The target is the bacterial endoribonuclease HigB.

Target sequence: MPRIKIILDVIEVAQTLEELDIIGFGFHALTGDKAGRYAITVLRNWRITFGWCNAEAIDIDLEDYHGK

Starting nanobody, numbered sequentially like the target: QVQLVESGGGLVQAGDSLRLSCAASGRTDGTKIAGWFRQALGKEREFVAVILLKFGLAYYTDSVKGRFTISRDNAKNTVYLQMNSLKPEDTAVYYCARGVLSEDEDFESPGQYEYWGQGTQVTVSS

All structures and binding changes described here are computational predictions, not experimental observations.

## Mutant 1

Predicted effect on affinity of L to F at position 52 with S to N at position 102: strongly detrimental. In the starting binder, L52 (CDR2) grazes target I6 and V10, and S102 (CDR3) forms a hydrogen bond with target R3 involving the backbone. The mutant cannot be placed reliably. A phenyl ring may crowd position 52, but the two mutations are not separated.

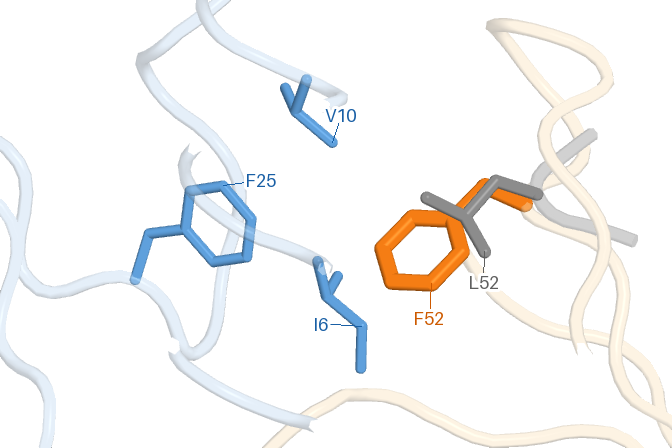
L to F at position 52 near target I6, V10 and F25, with the old side chain gray, the new one orange and target residues blue. Here and below, any dashes link polar atoms that lie close in one sampled model; only those that persist from model to model count as bonds in the text.

## Mutant 2

L to Y at position 57: predicted binding deteriorates sharply versus the current lead, still the starting design. Binder L57 (CDR2) rests against D9, V10 and V13 of a target helix, whereas tyrosine yields no dependable complex. Its long, rigid, polar-tipped side chain probably fits poorly on this largely aliphatic patch.

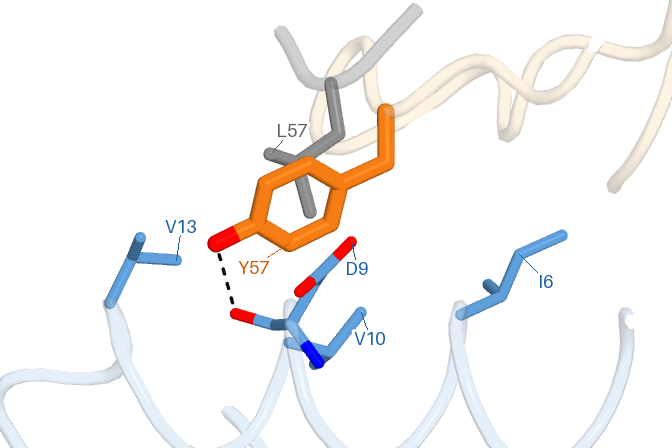
L to Y at position 57, with target I6, D9, V10 and V13.

## Mutant 3

Introduced into this binder, E to Y at position 103 is a predicted improvement for binding. The CDR3 glutamate lies against target G24 and T41. Tyrosine keeps G24 and engages target R3 through packing and a backbone hydrogen bond. An aromatic face can lie along an arginine side chain, which may contribute. This mutant becomes the current lead.

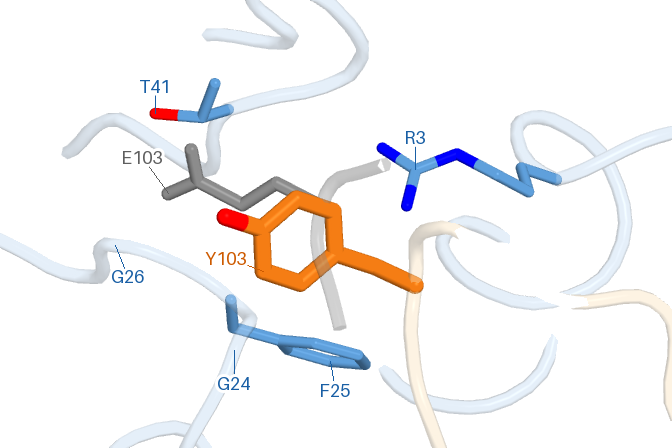
E to Y at position 103, with target R3, G24, F25, G26 and T41.

## Mutant 4

It seems that Y to R at position 103 and E to R at position 108, placed in the current lead, are unfavorable to predicted binding. Binder R103 meets target T41 but gives up the tyrosine's contacts with R3 and G24. Position 108 loses its faint contact with target M1, and binder Y59 also leaves M1. Added positive charge near target R3 and the N-terminus may be unwelcome. Both mutations are discarded.

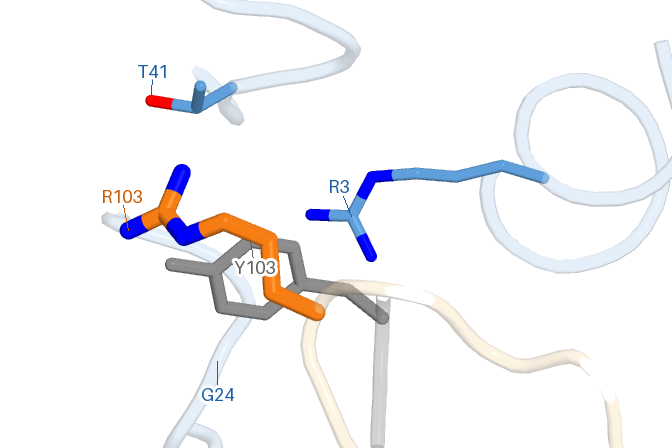
Y to R at position 103, with target R3, G24 and T41.

## Mutant 5

Predicted effect on affinity of K to Y at position 54, S to G at position 102 and D to E at position 106: beneficial. Binder Y54 (CDR2) retains the lysine's packing against target E19 and adds a hydrogen bond to it, while neighboring F55 gains contact with target A14 and E19.

Binder G102 brushes target I23, where serine had no persistent contact in the lead, and position 106 loses a marginal contact with target M1. The hydrogen bond is a plausible source of the gain, though it is not tested alone. All three mutations are carried forward.

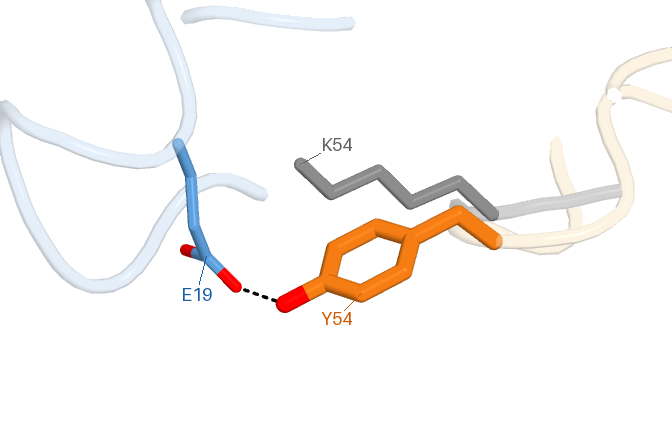
K to Y at position 54, with target E19.

## Mutant 6

L to I at position 57: predicted binding holds steady versus the current lead. Isoleucine covers the same target residues, D9, V10 and V13, suggesting that the patch tolerates different branching at equal size and hydrophobicity. Leucine is retained.

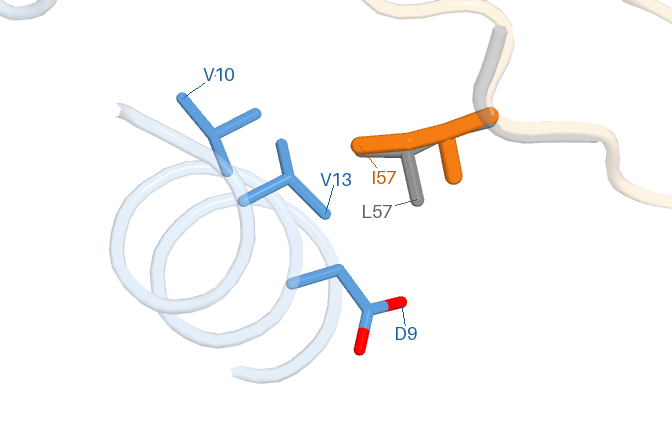
L to I at position 57, with target D9, V10 and V13.

## Mutant 7

Introduced together, L to H at position 52 and Y to F at position 54 are a major predicted setback for binding. No reliable binding mode emerges. Histidine puts a polar ring where leucine skims target V10, and phenylalanine lacks the hydroxyl that can hydrogen bond to target E19. Either could be responsible, and neither is kept.

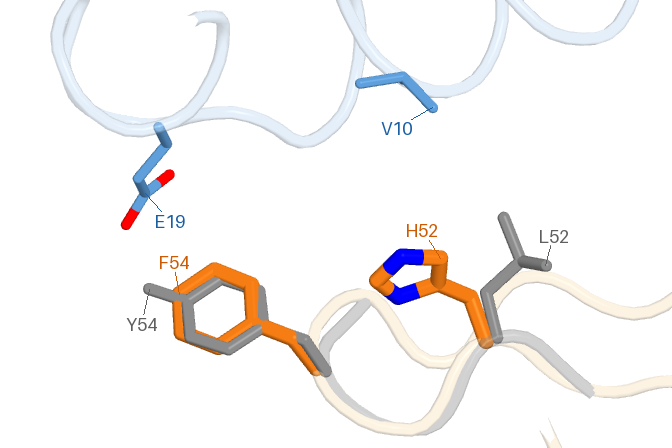
L to H at position 52 and Y to F at position 54, with target V10 and E19.

## Mutant 8

It seems that L to V at position 52 is unfavorable to predicted binding. Valine trades a light contact with target V10 for light ones with I6 and I23, and the binder repositions. Binder F55 moves from target I22 to I23, while binder Y59 and Y103 reach target K5 and F25, respectively. Despite its slight contact, leucine may help seat CDR2, and it stays.

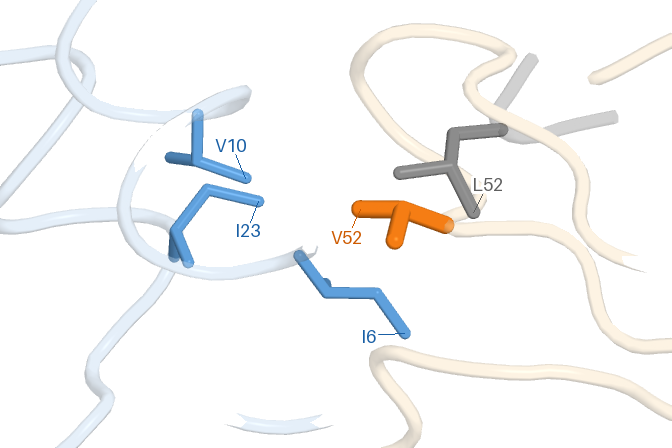
L to V at position 52, with target I6, V10 and I23.

## Mutant 9

Predicted effect on affinity of Y to R at position 54, G to S at position 102 and E to D at position 105: detrimental. Although arginine could form a salt bridge, binder R54 only grazes target E19, and binder F55 loses target A14. Position 102 swaps a faint contact with target I23 for one with R3. Binder E105 lies against target P2 and R3, but the shorter aspartate just reaches P2. Both loops appear to loosen, and the lead is unchanged.

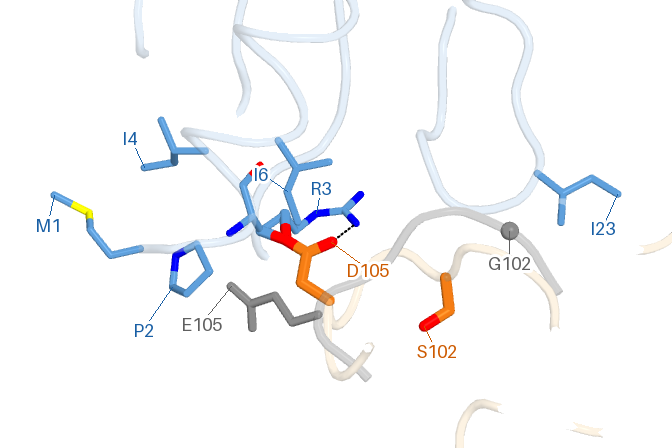
E to D at position 105 and G to S at position 102, with target M1, P2, R3, I4, I6 and I23.

## Mutant 10

L to M at position 57 with Y to Q at position 59: predicted binding deteriorates sharply, and the binder's placement becomes uncertain. In the lead, Y59 contacts target M1 and I6 and hydrogen bonds to D9, beside L57 on the same target helix. Glutamine can donate a hydrogen bond but lacks the ring's reach and surface, while methionine is more flexible than leucine. Both may matter, and both are dropped.

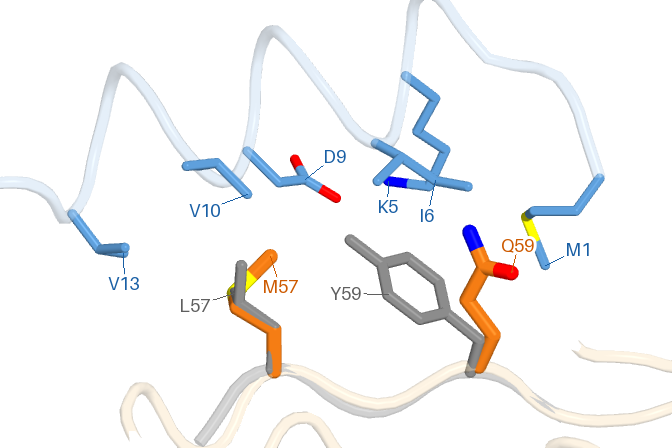
L to M at position 57 and Y to Q at position 59, laid onto the earlier design's pose, with target M1, K5, I6, D9, V10 and V13.

## Mutant 11

Introduced into the current lead, Y to F at position 54 and L to R at position 57 are a severe predicted setback for binding. The complex cannot be modelled with confidence. The hydroxyl facing target E19 is removed, and a charge is placed over target V10 and V13, evidently without rescue by nearby D9. F54 again appears with another mutation, so its own cost is unknown. The lead stands.

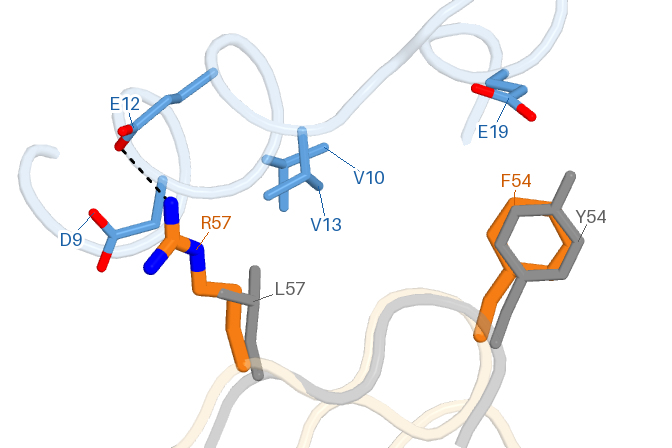
L to R at position 57 and Y to F at position 54, with target D9, V10, E12, V13 and E19.

## Mutant 12

It seems that K to V at position 32 and F to Y at position 107 are favorable to predicted binding. Binder K32 (CDR1) has no lasting target contact, whereas valine nestles against target I22 and I23, a natural hydrophobic match. Binder Y107 keeps target I6 and exchanges M1 for P2.

The binder also settles differently: L52 meets target I6, V100 meets target I23, and L101 gains a backbone hydrogen bond with target R3. The gain may reflect this broader fit and cannot be assigned to either mutation. The double mutant becomes the current lead.

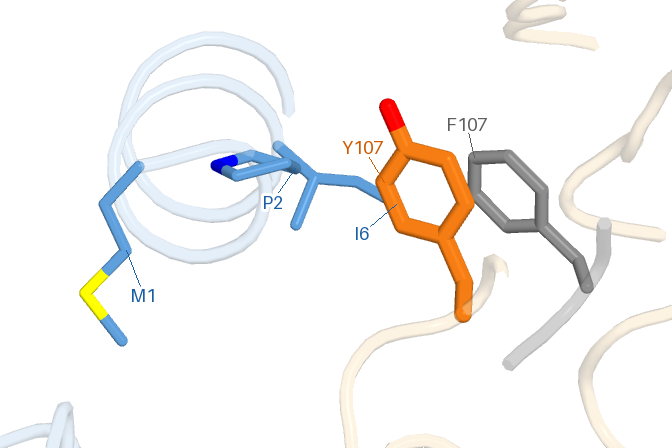
F to Y at position 107, with target M1, P2 and I6.

## Mutant 13

Predicted effect on affinity of Y to Q at position 103 with E to Y at position 108: essentially none. Binder Y103 now spans target R3, T41, L43 and R44. Glutamine keeps T41 and hydrogen bonds to the backbone of R44, perhaps offsetting the lost packing. Position 108 only brushes target P2 with either residue. Neither mutation is adopted.

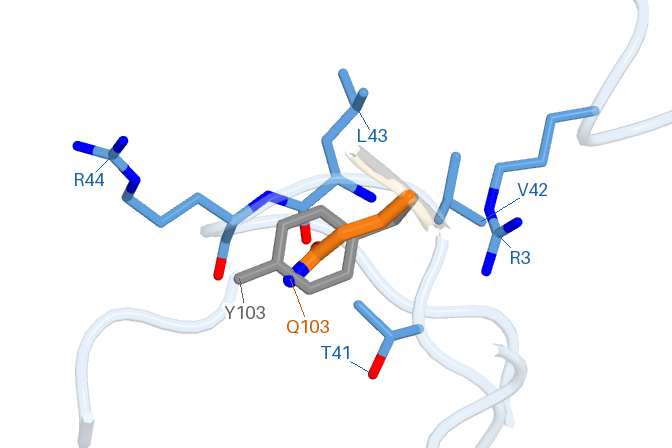
Y to Q at position 103, with target R3, T41, V42, L43 and R44.

## Mutant 14

L to I at position 57: predicted binding holds steady versus the current lead. As in the earlier background, both isomers lie against target D9, V10 and V13, consistent with a preference for a medium aliphatic side chain. Leucine remains.

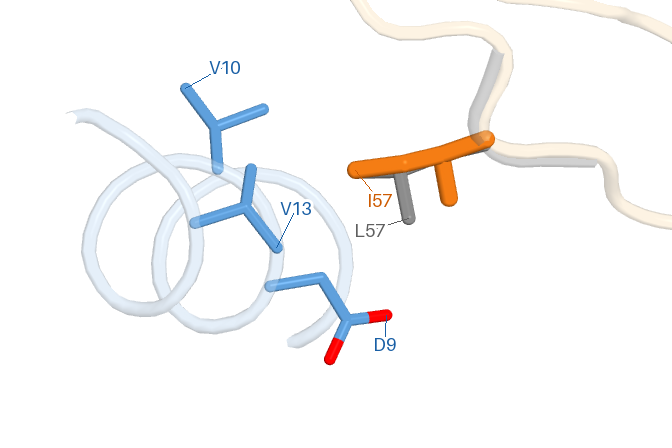
L to I at position 57, beside target D9, V10 and V13.

## Mutant 15

Introduced together, F to I at position 55, L to P at position 101 and Y to E at position 103 are a large predicted setback for binding. No trustworthy complex results, and the lead is kept.

Binder F55 normally covers target V10, V13, A14, E19 and I22, a surface probably too broad for isoleucine. Binder L101 contacts target I6 and F25 and makes backbone hydrogen bonds with R3 and I23; proline lacks an amide hydrogen and constrains the loop. Glutamate at 103 also reverses an earlier gain.

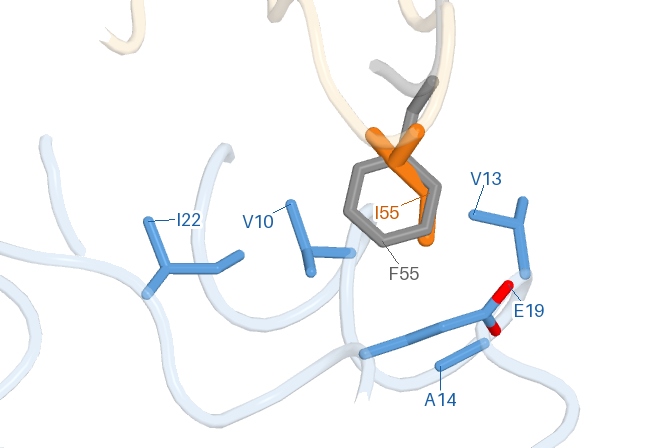
F to I at position 55, with target V10, V13, A14, E19 and I22.

## Mutant 16

It seems that Y to I at position 54, L to D at position 101 and Y to Q at position 107 are strongly unfavorable to predicted binding. Binder I54 and D101 make no persistent target contacts, and Q107 merely skims target M1 and I6.

The binder shifts, pulling V32 off target I22 and I23, and L52 off target I6. Binder Y103 gains target I22, F25 and a backbone hydrogen bond with R3, apparently too little to compensate. Aspartate likely suits the nonpolar site at 101 poorly, though it is not isolated. None is carried forward.

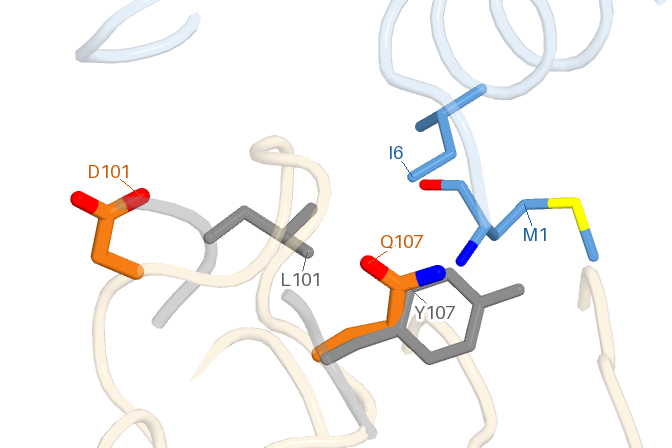
L to D at position 101 and Y to Q at position 107, with the old binder laid onto the new pose and target M1 and I6.

## Mutant 17

Predicted effect on affinity of F to S at position 55, Y to L at position 59 and L to F at position 101: strongly detrimental. The binder has no well-defined placement. Serine removes the broad nonpolar cover at 55, and leucine cannot reproduce the hydrogen bond from binder Y59 to target D9. Phenylalanine may also crowd target I6 and F25. Their individual costs are unresolved, and the lead stands.

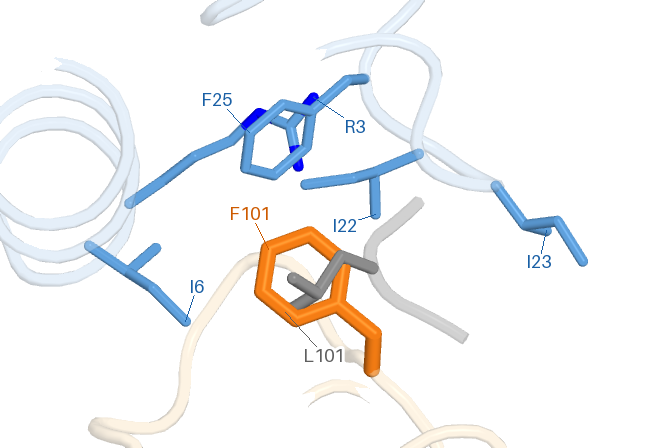
L to F at position 101, with target R3, I6, I22, I23 and F25.

## Mutant 18

Y to L at position 103: predicted binding deteriorates versus the current lead. Leucine keeps target R3 and T41 but loses L43 and R44, and binder L101 loses its backbone hydrogen bond with target I23. Unlike tyrosine or glutamine, leucine fails to engage R44, suggesting that reach or a polar tip matters here. Tyrosine is retained.

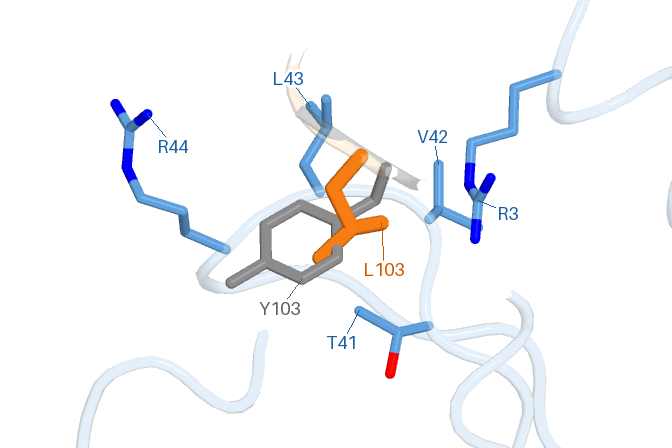
Y to L at position 103, with target R3, T41, V42, L43 and R44.

## What the predictions favor

The best design is mutant 12, carrying V32, Y54, G102, Y103, E106 and Y107. Its interface is modelled with confidence, and its predicted binding is far better than that of the starting nanobody.

Final sequence: QVQLVESGGGLVQAGDSLRLSCAASGRTDGTVIAGWFRQALGKEREFVAVILLYFGLAYYTDSVKGRFTISRDNAKNTVYLQMNSLKPEDTAVYYCARGVLGYDEEYESPGQYEYWGQGTQVTVSS

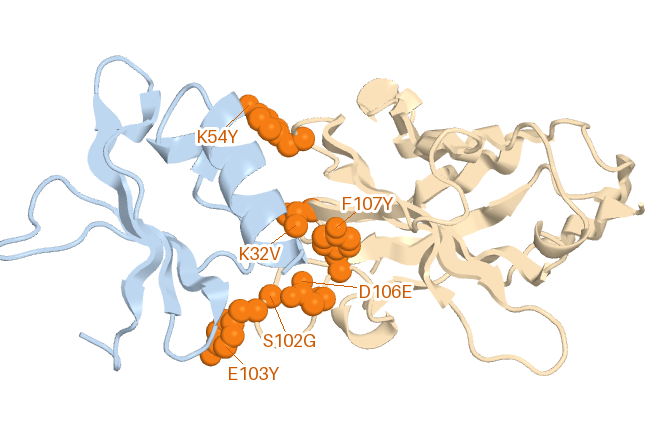
The final complex, with the target pale blue, the binder pale orange and side chains that differ from the start as orange spheres.

The predictions favor nonpolar cover for the target's I6, V10 and V13 helix face and its I22, I23 and F25 loop. The binder supplies this with a broad ring at 55, leucine at 52 and 101, leucine or isoleucine at 57, and valines at 32 and 100. Around this core, tyrosines at 54 and 59 combine packing with hydrogen bonds to target E19 and D9.

In CDR3, binder L101, G102 and E106 hold target R3 through hydrogen bonds involving the backbone, and Y107 covers target P2 and I6. Position 103 favors tyrosine across target R3, T41, L43 and R44, with glutamine a possible alternative.

The clearest changes to avoid, each predicted to weaken binding alone, are tyrosine at 57, valine at 52 and leucine at 103. Combined mutations also argue, less directly, against rings at 52, charge at 57 or 101, proline at 101, shrinking F55, and removing the tyrosine hydroxyls that face the target's acidic residues.